# Redesigning an antibody against a P-II nitrogen regulator

The target was a P-II family nitrogen regulator from a Mollicutes bacterium: MNNSKEYDLIVVIVKNGISEKVVKVAREVGASGSTVIKGRGSSVHETAKILGMPIEPEKEIILMVVEKKDADNVLKEIVDKAELNKSGVGIGFVLDVEKVVGMNCDKYED

The starting antibody Fv, numbered sequentially along each chain, was: VH: QVQLQESGPGLVEPSGTLSLTCAVSGGSISPGYFWTWVRQTPGTGLEWIGEILSSGLTNYNPSLKSRVTISVDKSKNQFSLKLSSVIAADTAAYYCARRHAKTGKIGYWGQGTLVTVSS VL: DIQMTQSPSSLSASVGDRVSITCRASQNIYDDLNWYQQKPGKAPKLLINAASNLQSGVPSRVSGSGSGTDFTLTISSLQSEDFATYYCQQYYSYPLTFGQGTKVEIK

Backbone model:
């Protein structure tokens, strides 16, 4: 099967209440879908920070599988609109997806 | 139906700034699309200059990046191109267009405007 | 940058002929390829998206095929309105790039 386009996984970890904005922004730049996971951080005294951000009682983690060509656009928009470059808001990073299945969507959408 | 129309001076002096505006009608400058500039010469053919989202995010052709600025004004429903320090090789027909972010389609184009760089 | 190379640069054909234009990418672009038609003094018109997806209002005699690096635009029975210049364009990676064009002329 030759569905071998390259994909990235974008991970955004933000304080509770911001994930809806992140998802909306991602759709506007061509991301098809996302998964939001609710979580809870531990205090800065115990784990200090996760990926450079302060531990908060409630967190949201947004996972987005995107075509590699779109990943930079998606991340840049999220950083700007969700203000991830400001202290204490959250963190985002991008991972290569070595293998993917189930990504046969929206190819001909107008 | 979305329509795009370029406007701006057709003659620019060397080392000056090429400045064009694209007016969008029949629709709005909205999320989900890149608002795009493309130029064309017999020598270089079609060349993608760059694009902008309604949010202000830009992508530029690296060959022009140091000289190009694309901006958007949602209140006027317009986006614009500035190309600084122009030379004779910048003489071209300039098109604005709309590119669908998800599908990559460039389905709507302006009629094009010729800009000549000449003293 | 991904270079797009079309062949032939020009061709002469008669109404009713089957014509094919090829486009080769310098690297794998999967099916992230558009085809455009351009007539003198006018903007390009999108014919095909995603290598094979025919756009609304484009006659069924126009078709696209291929994936990876080699792509073909075919007009099965050339009509007088098909005399134009045709361009391929990749959108797999930035910068977006076009082929140099293929001029289809009446014989």
């Amino acid at each position: 099967m030759n569905n071998s386009k390259e994909y990235d996984l974008i991970v955004v970890i933000v304080k509770n209440g911001i994930s809806e904005k992140v998802v909306k922004v991602a759709r506007e730049v061509g991301a098809s879908g996302s998964t939001v996971i609710k979580g809870r951080g531990s205090s800065v005294h115990e784990t200090a920070k996760i990926l450079g951000m302060p531990i908060e009682p409630e967190k949201e983690i947004i996972l987005m599988v995107v075509e590699k060509k779109d990943a930079d656009n998606v991340l840049k928009e999220i950083v700007d609109k969700a203000e991830l470059n400001k202290s204490g808001v959250g963190i985002g990073f991008v991972l290569d997806v070595e293998k993917v299945v189930g990504m046969n969507c929206d190819k001909y959408e107008d | 139906q979305v329509q795009l129309q370029e406007s701006g001076p057709g003659l620019v002096e060397p080392s000056g700034t090429l400045s064009l505006t694209c007016a969008v009608s029949g629709g709005s400058i909205s999320p989900g699309y890149f608002w795009t500039w493309v130029r064309q010469t017999p020598g270089t053919g079609l060349e993608w200059i760059g694009e902008i989202l309604s949010s202000g995010l830009t992508n530029y052709n690296p060959s022009l990046k140091s000289r190009v600025t694309i901006s958007v004004d949602k209140s006027k429903n317009q986006f614009s191109l500035k190309l600084s320090s122009v030379i004779a090789a910048d003489t071209a027909a300039y098109y604005c267009a709309r590119r669908h972010a998800k599908t990559g389609k460039i389905g709507y184009w302006g009629q094009g405007t010729l800009v000549t760089v000449s003293s | 940058d991904i270079q797009m190379t079309q062949s032939p640069s020009s061709l002469s054909a008669s109404v009713g002929d089957r014509v094919s234009i090829t486009c080769r990418a310098s690297q794998n672009i999967y099916d992230d390829l558009n085809w455009y038609q351009q007539k003198p003094g006018k903007a390009p018109k999108l014919l095909i998206n995603a290598a094979s997806n025919l756009q609304s209002g484009v006659p069924s005699r126009v078709s696209g095929s291929g994936s990876g690096t080699d792509f073909t635009l075919t007009i099965s029975s050339l009509q007088s309105e098909d005399f134009a210049t045709y361009y391929c364009q990749q959108y797999y990676s930035y910068p977006l790039t076009f082929g140099q064009g293929t001029k289809v002329e009446i014989k």

Every structure described here, and every gain, loss or tie in binding, is a computational estimate rather than a measurement.

## 1. Light-chain Asp31Asn and Ser52Asn

Light-chain Asp31, in CDR-L1, formed salt bridges with the target's Lys5 and Lys107, while Ser52 in CDR-L2 grazed its Tyr108. Our model suggested that replacing both with asparagine left recognition about the same. Asn31 hydrogen-bonded to Lys5, perhaps compensating for the missing charge, while Asn52 made no steady contact and nearby packing on Tyr108 disappeared. The starting design remained the current lead.

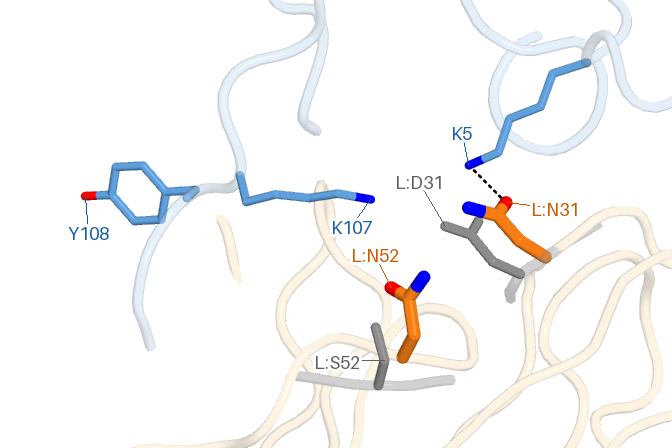
Light-chain Asp31Asn and Ser52Asn by target Lys5, Lys107 and Tyr108, with old side chains gray, new ones orange and target residues blue. Here and below, any dashes link polar atoms that lie close in one sampled model; a bond that most other predictions lack is treated as absent in the text.

## 2. Heavy-chain Leu53Lys and Ser55Asn

In CDR-H2, heavy-chain Leu53 rested against the target's Val29 and Glu77, and Ser55 hydrogen-bonded to Glu77. The double substitution sharply reduced predicted binding and was dropped. No reliable pose emerged, but burying a charged lysine against valine could have been costly, as could enlarging the serine.

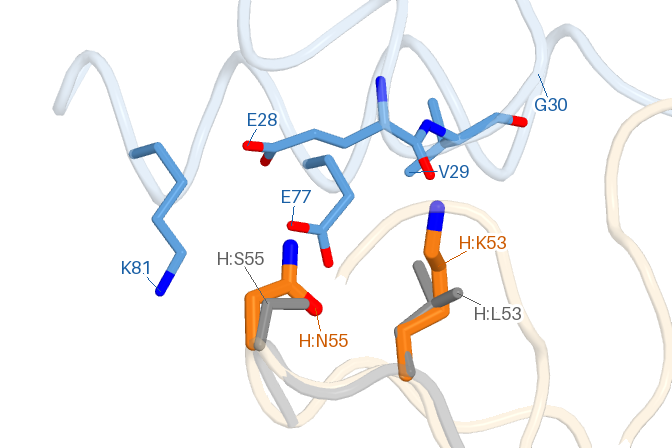
Heavy-chain Leu53Lys and Ser55Asn, laid onto the earlier pose, near target Val29 and Glu77.

## 3. Heavy-chain Ser55Arg and light-chain Asp31Thr

This mutant changed the serine bonded to the target's Glu77 and the aspartate paired with its Lys5 and Lys107. With both substitutions installed, the antibody was predicted to be an inferior binder, and they were set aside. Its placement was uncertain. Arginine beside glutamate looks attractive, but the site may have lacked room, or threonine may have served the lysines poorly.

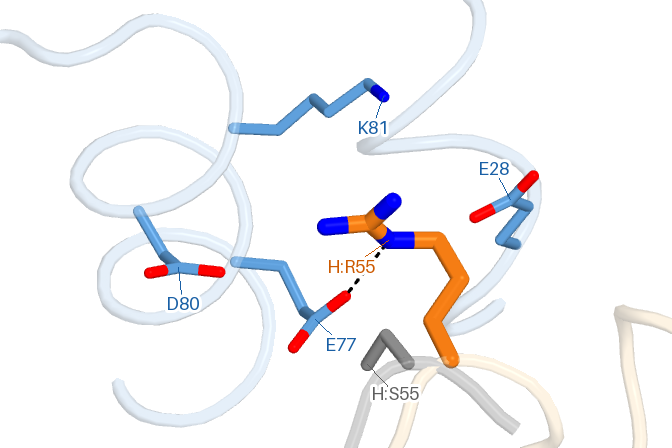
Heavy-chain Ser55Arg near target Glu28, Glu77, Asp80 and Lys81.

## 4. Heavy-chain Gly32Lys and light-chain Tyr30Gln

Heavy-chain Gly32, in CDR-H1, made a backbone-to-backbone hydrogen bond with the target's Glu28. Light-chain Tyr30, in CDR-L1, lay against target Ser4 and Lys5 and bonded to the Ser4 backbone. In this mutant, predicted recognition was far poorer, so the current lead stood. Without a dependable pose, the cause was unclear: lysine may have obstructed a close backbone approach, and glutamine lacked tyrosine's broad packing face.

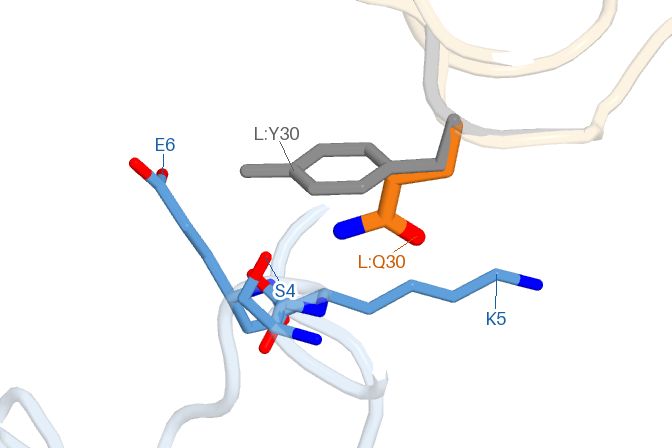
Light-chain Tyr30Gln, laid onto the earlier pose, beside target Ser4, Lys5 and Glu6.

## 5. Light-chain Leu33Val and Tyr91Ile

Light-chain Leu33, in CDR-L1, had no steady target contact, and Tyr91 in CDR-L3 only brushed the target's Lys69. With valine and isoleucine there, the modelled complex seemed more tightly bound, and this mutant became the current lead.

Neither position gained contacts. Instead, heavy-chain Tyr33 and His100 bonded to the target's Asp110 backbone, and His100 packed against Glu109. The light chain lost its Ser4 hydrogen bond, its Lys107 salt bridge and some Tyr108 packing. The smaller side chains may have let the loops resettle, favoring the heavy chain's hold on the target's C-terminal tail.

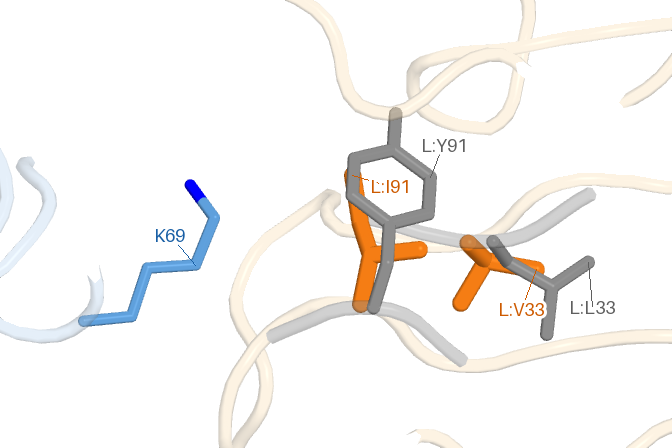
Light-chain Tyr91Ile and Leu33Val, with target Lys69.

## 6. Heavy-chain Ser55Lys and light-chain Asp32Gly

Heavy-chain Ser55 bonded to the target's Glu77, while light-chain Asp32 in CDR-L1 formed a salt bridge with target Lys5 but sat near the like-charged Glu67. Our model suggested that these substitutions severely hindered recognition, and neither was kept. The complex could not be placed confidently. Glycine would remove any repulsion from Glu67, but also the salt bridge, and lysine may have been too long for position 55.

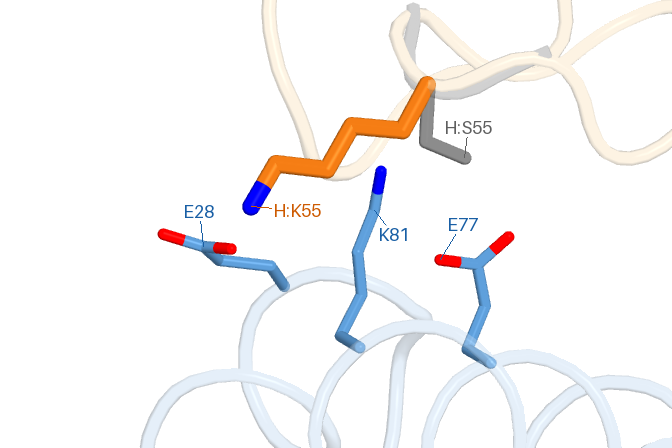
Heavy-chain Ser55Lys, laid onto the earlier pose, near target Glu28, Glu77 and Lys81.

## 7. Heavy-chain Gly104Ser and light-chain Ser52Asn

Neither heavy-chain Gly104, in CDR-H3, nor light-chain Ser52 touched the target consistently. Substituting both improved predicted binding, and the pair joined the current lead.

Ser104 hydrogen-bonded to the target's Lys69, and light-chain Tyr94 packed against that lysine, although heavy-chain Arg99 now brought a like charge close to it. Asn52 made no steady contact. A small hydroxyl accepting a bond from lysine was the more plausible source of the gain, but Gly104Ser was never tested alone.

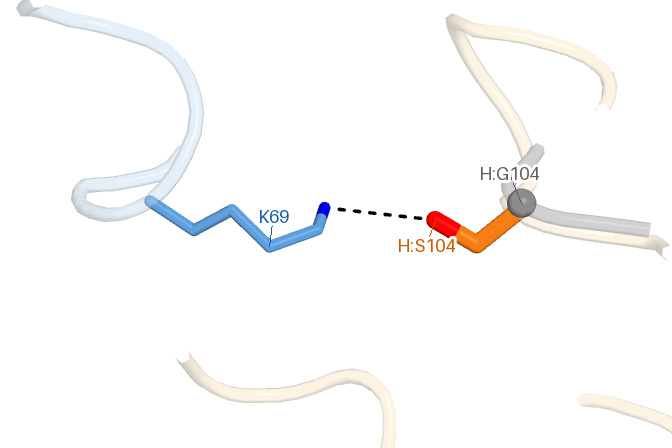
Heavy-chain Gly104Ser beside target Lys69.

## 8. Heavy-chain Tyr33Leu and Phe34Asp

In CDR-H1, heavy-chain Tyr33 bonded to the target's Asp110 backbone, and Phe34 lightly touched its Val29 and Asn73. With leucine and aspartate installed, the antibody was predicted to be a far inferior binder, leaving the current lead unchanged. No trustworthy pose was found. Swapping phenylalanine for a small acid may have undermined loop packing while putting charge beside a hydrophobic valine.

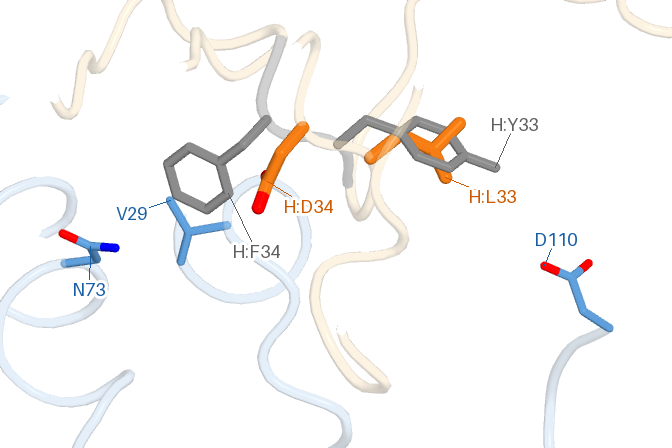
Heavy-chain Tyr33Leu and Phe34Asp near target Val29, Asn73 and Asp110.

## 9. Light-chain Asp31Asn and Leu96Trp

In the current lead, light-chain Asp31 again bridged the target's Lys5 and Lys107, while Leu96 in CDR-L3 just reached its Lys69. In this mutant, predicted recognition was intact but no better, so it was not adopted. Trp96 packed against Lys69 and Asn31 hydrogen-bonded to Lys5, but heavy-chain Lys102 lost its hold on target Glu109, and Tyr33 its bond to Asp110. Gains and losses may have cancelled.

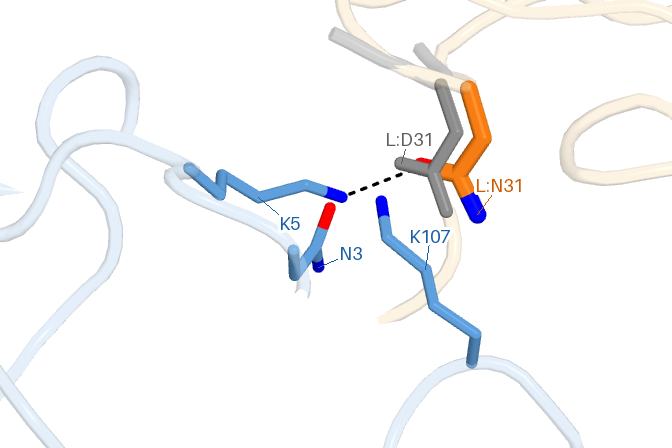
Light-chain Asp31Asn near target Asn3, Lys5 and Lys107.

## 10. Heavy-chain His100Asn and light-chain Leu54Arg

Heavy-chain His100, in CDR-H3, hydrogen-bonded to the target's Glu109 and packed against it and Asp110. Light-chain Leu54, in CDR-L2, made no steady contact. With both replaced, the modelled complex seemed about as tightly bound, and the current lead stayed.

Asn100 packed against Asp110 and bonded to its backbone, while Arg54 stayed clear of the target. Heavy-chain Tyr33 and Thr103 lost their bonds to the tail's backbone. Asparagine apparently offered a comparable polar attachment.

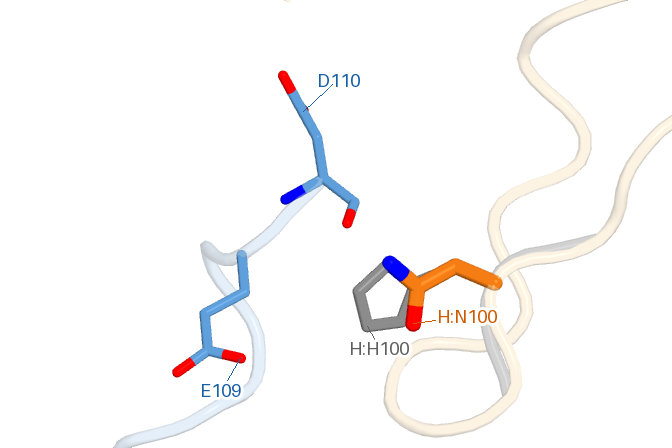
Heavy-chain His100Asn beside target Glu109 and Asp110.

## 11. Heavy-chain Tyr33Leu and Ser55Lys with light-chain Tyr94Phe

These substitutions each removed a hydroxyl. Heavy-chain Tyr33 and Ser55 bonded to the target's Asp110 backbone and Glu77, respectively, while light-chain Tyr94 in CDR-L3 bonded to its Asn73 and leaned on Lys69. Our model suggested that the combination greatly hindered recognition, and it was discarded. No convincing pose showed which change mattered, though every mutant that enlarged Ser55 had now fared worse.

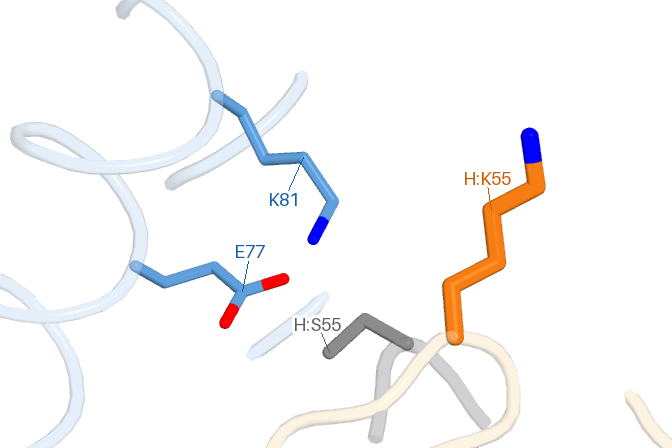
Heavy-chain Ser55Lys near target Glu77 and Lys81.

## 12. Heavy-chain Ala101Val and Thr103Leu

In CDR-H3, heavy-chain Ala101 skimmed the target's Val29, Gly30 and Asp70. Thr103 packed against target Lys107 and Glu109 and bonded to the Glu109 backbone. The substitutions reduced predicted binding and were not retained.

Val101 packed against Val29, and Leu103 kept threonine's packing but lost its hydrogen bond. Heavy-chain Ser55 gained a backbone bond to target Lys81, but Gly32, Tyr33 and Leu53 lost contacts with Glu28, Asp110 and Glu77, respectively. The extra bulk may have nudged neighboring loops out of place.

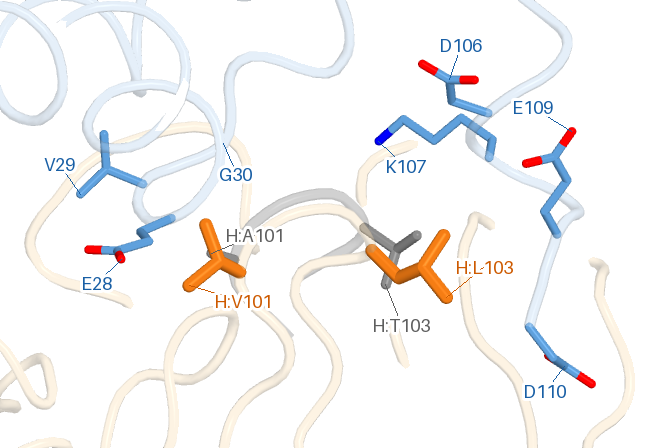
Heavy-chain Thr103Leu and Ala101Val near target Val29, Gly30, Lys107 and Glu109.

## 13. Heavy-chain Gly107Asp with light-chain Asn49Tyr and Leu54Arg

Of these residues, only light-chain Asn49, in the framework, reached the target, glancing off its Lys107. Heavy-chain Gly107 in CDR-H3 and light-chain Leu54 had no steady partners. With all three substitutions installed, the antibody was predicted to be a roughly equivalent binder, so the current lead held.

Only Tyr49 among the new residues touched the target, packing against Tyr108. Other packing grew around target Lys107 and Tyr108, but heavy-chain His100 and Tyr33 lost contacts at Glu109 and Asp110. The grip seemed to shift along the tail without improving.

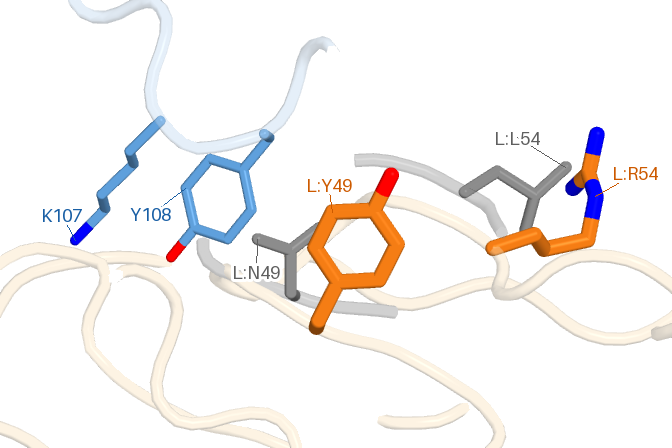
Light-chain Asn49Tyr and Leu54Arg near target Lys107 and Tyr108.

## 14. Heavy-chain Phe34Asn and Ala101Tyr

Heavy-chain Phe34 and Ala101 both sat at the edge of the target's Val29, with Phe34 also near Asn73 and Ala101 near Gly30 and Asp70. In this mutant, predicted recognition was much poorer, and it went no further. The pose was unreliable. Removing one ring may have left a cavity, while adding another may have crowded CDR-H3.

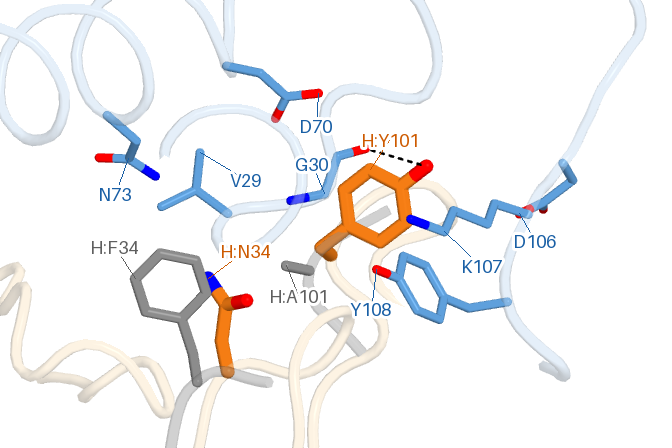
Heavy-chain Ala101Tyr and Phe34Asn near target Val29, Gly30, Asp70 and Asn73.

## 15. Heavy-chain Phe34Leu and Arg99Gln

Heavy-chain Phe34 grazed the target's Val29 and Asn73, and Arg99 in CDR-H3 held a positive charge near its Lys69. With leucine and glutamine there, the modelled complex seemed far more loosely bound, and the current lead was kept. No firm pose emerged. Any relief of repulsion was apparently outweighed, perhaps because the ring or the arginine supported the loops.

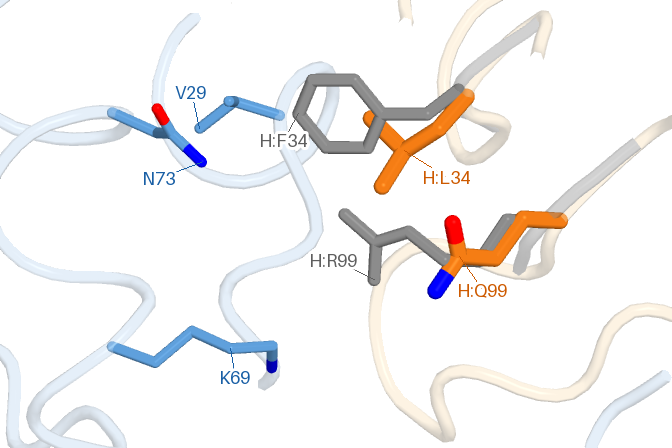
Heavy-chain Arg99Gln and Phe34Leu, laid onto the earlier pose, near target Val29, Lys69 and Asn73.

## 16. Heavy-chain Tyr33Lys and Phe34Tyr

This mutant replaced the tyrosine bonded to the target's Asp110 backbone and the phenylalanine bordering its Val29 and Asn73. Our model suggested that recognition was essentially unaffected, so the current lead remained.

Tyr34 hydrogen-bonded to Asn73, Lys33 made only slight contact with Asp110, and some contacts with target Glu109 and Lys69 faded. Set beside the aspartate, asparagine and leucine mutants, this suggested that position 34 needed an aromatic ring, whereas the Tyr33 bond was expendable.

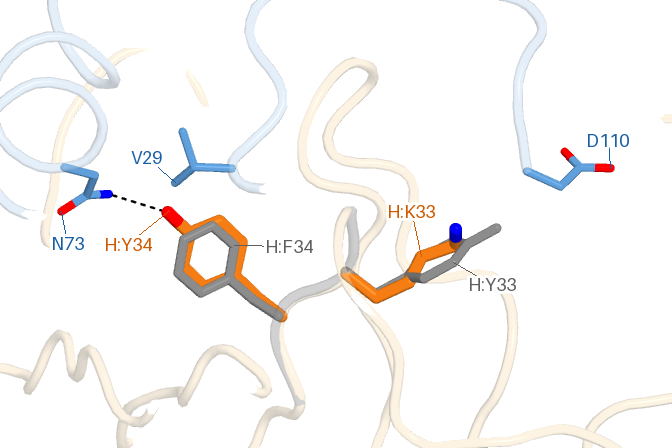
Heavy-chain Phe34Tyr and Tyr33Lys near target Val29, Asn73 and Asp110.

## 17. Heavy-chain Lys105His with light-chain Asp32Tyr and Leu96Asp

Heavy-chain Lys105, in CDR-H3, lay along the target's tail, bonding to the backbone of Lys107, Tyr108 and Glu109 and forming a salt bridge with Asp110. Light-chain Asp32 paired with target Lys5, and Leu96 brushed Lys69. The substitutions greatly reduced predicted binding and were rejected. No pose was credible enough to assign blame, but histidine lacks lysine's reach and dependable charge, and tyrosine could not replace aspartate in a salt bridge.

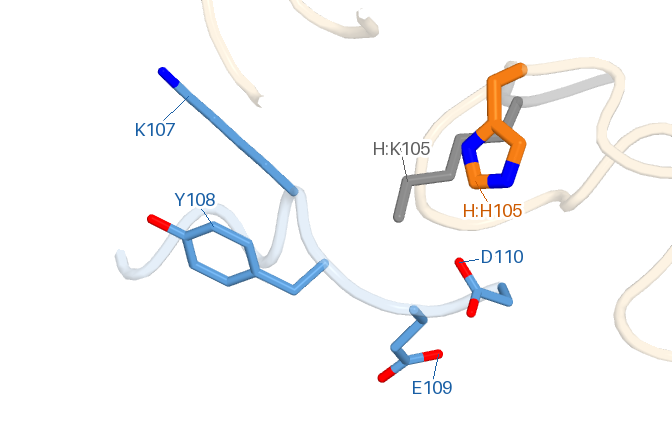
Heavy-chain Lys105His, laid onto the earlier pose, beside target Lys107, Tyr108, Glu109 and Asp110.

## 18. Heavy-chain His100Asn with light-chain Leu54Arg and Leu96Trp

Heavy-chain His100 contacted the target's Glu109 and Asp110, light-chain Leu54 had no steady partner, and Leu96 lay at the fringe of target Lys69. With these substitutions installed, the antibody was predicted to be a superior binder, and it became the current lead.

Asn100 packed against Glu109 and Asp110 and bonded to the Asp110 backbone, Trp96 packed against Lys69, and Arg54 remained out of contact. Heavy-chain Arg99 no longer sat close to Lys69, although the Tyr33 bond and Lys102's packing on Glu109 were lost. Covering the lysine's hydrocarbon stem while easing repulsion may have helped. Each substitution had appeared in a neutral mutant, however, so none could take sole credit.

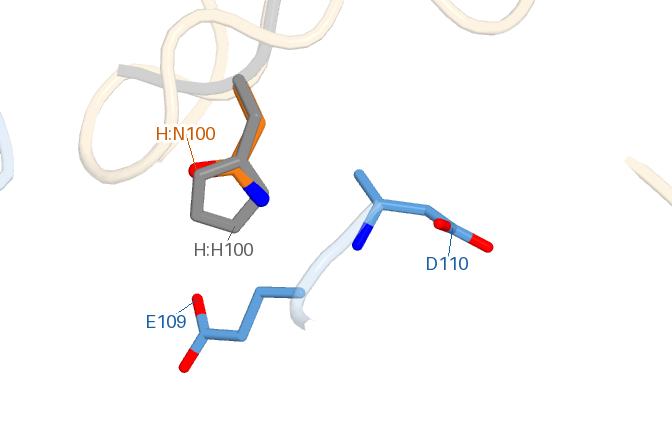
Heavy-chain His100Asn next to target Glu109 and Asp110.

## The resulting antibody

The best design carried heavy-chain His100Asn and Gly104Ser with light-chain Leu33Val, Ser52Asn, Leu54Arg, Tyr91Ile and Leu96Trp. Its predicted binding was far better than the starting design's, with moderate confidence in the interface.

Its sequence was: VH: QVQLQESGPGLVEPSGTLSLTCAVSGGSISPGYFWTWVRQTPGTGLEWIGEILSSGLTNYNPSLKSRVTISVDKSKNQFSLKLSSVIAADTAAYYCARRNAKTSKIGYWGQGTLVTVSS VL: DIQMTQSPSSLSASVGDRVSITCRASQNIYDDVNWYQQKPGKAPKLLINAANNRQSGVPSRVSGSGSGTDFTLTISSLQSEDFATYYCQQIYSYPWTFGQGTKVEIK

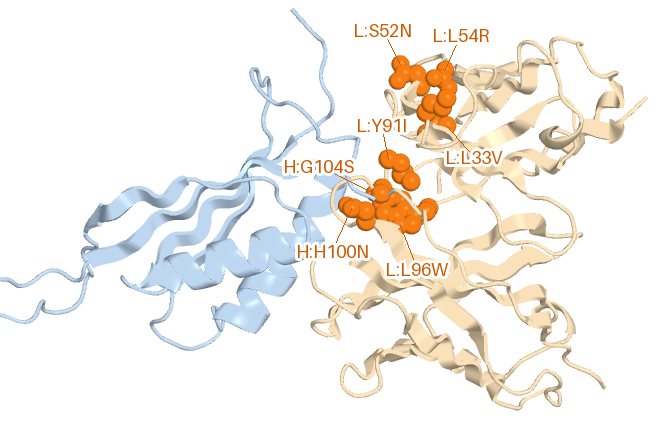
The whole final complex, with the target pale blue, the antibody pale orange and side chains that differ from the start as orange spheres.

## What this target wants from a binder

The predictions favored a polar, positively charged CDR-H3 along the target's tail. Heavy-chain Lys102 and Lys105 paired with Glu109 and Asp110, while Asn100, Thr103 and Lys105 bonded to the tail's backbone. At the target's N-terminus, light-chain Asp31 and Asp32 met Lys5 and Tyr30 supplied a packing surface, though asparagine was tolerated at position 31.

Against the target's helices, the favored heavy-chain residues were Gly32 at Glu28, hydrophobic Leu53 and Leu57 around Val29, Asn73 and Glu77, a small Ser55 bonded to Glu77, and an aromatic residue at position 34. Heavy-chain Asn59 and light-chain Tyr94 bonded to Asn73. Target Lys69 was met by light-chain Trp96 and the backbone of Ile91. Heavy-chain Ser104 arrived with a predicted gain, but its bond to Lys69 was not evident in the final model.

The predictions disfavored mutants that enlarged heavy-chain Gly32, Ser55 or Ala101, removed the ring at heavy-chain position 34, or gave up heavy-chain Lys105 or light-chain Asp32. Adding lysine or arginine simply because a target glutamate was nearby did not pay off. Since substitutions always came in groups, these preferences remain inferences.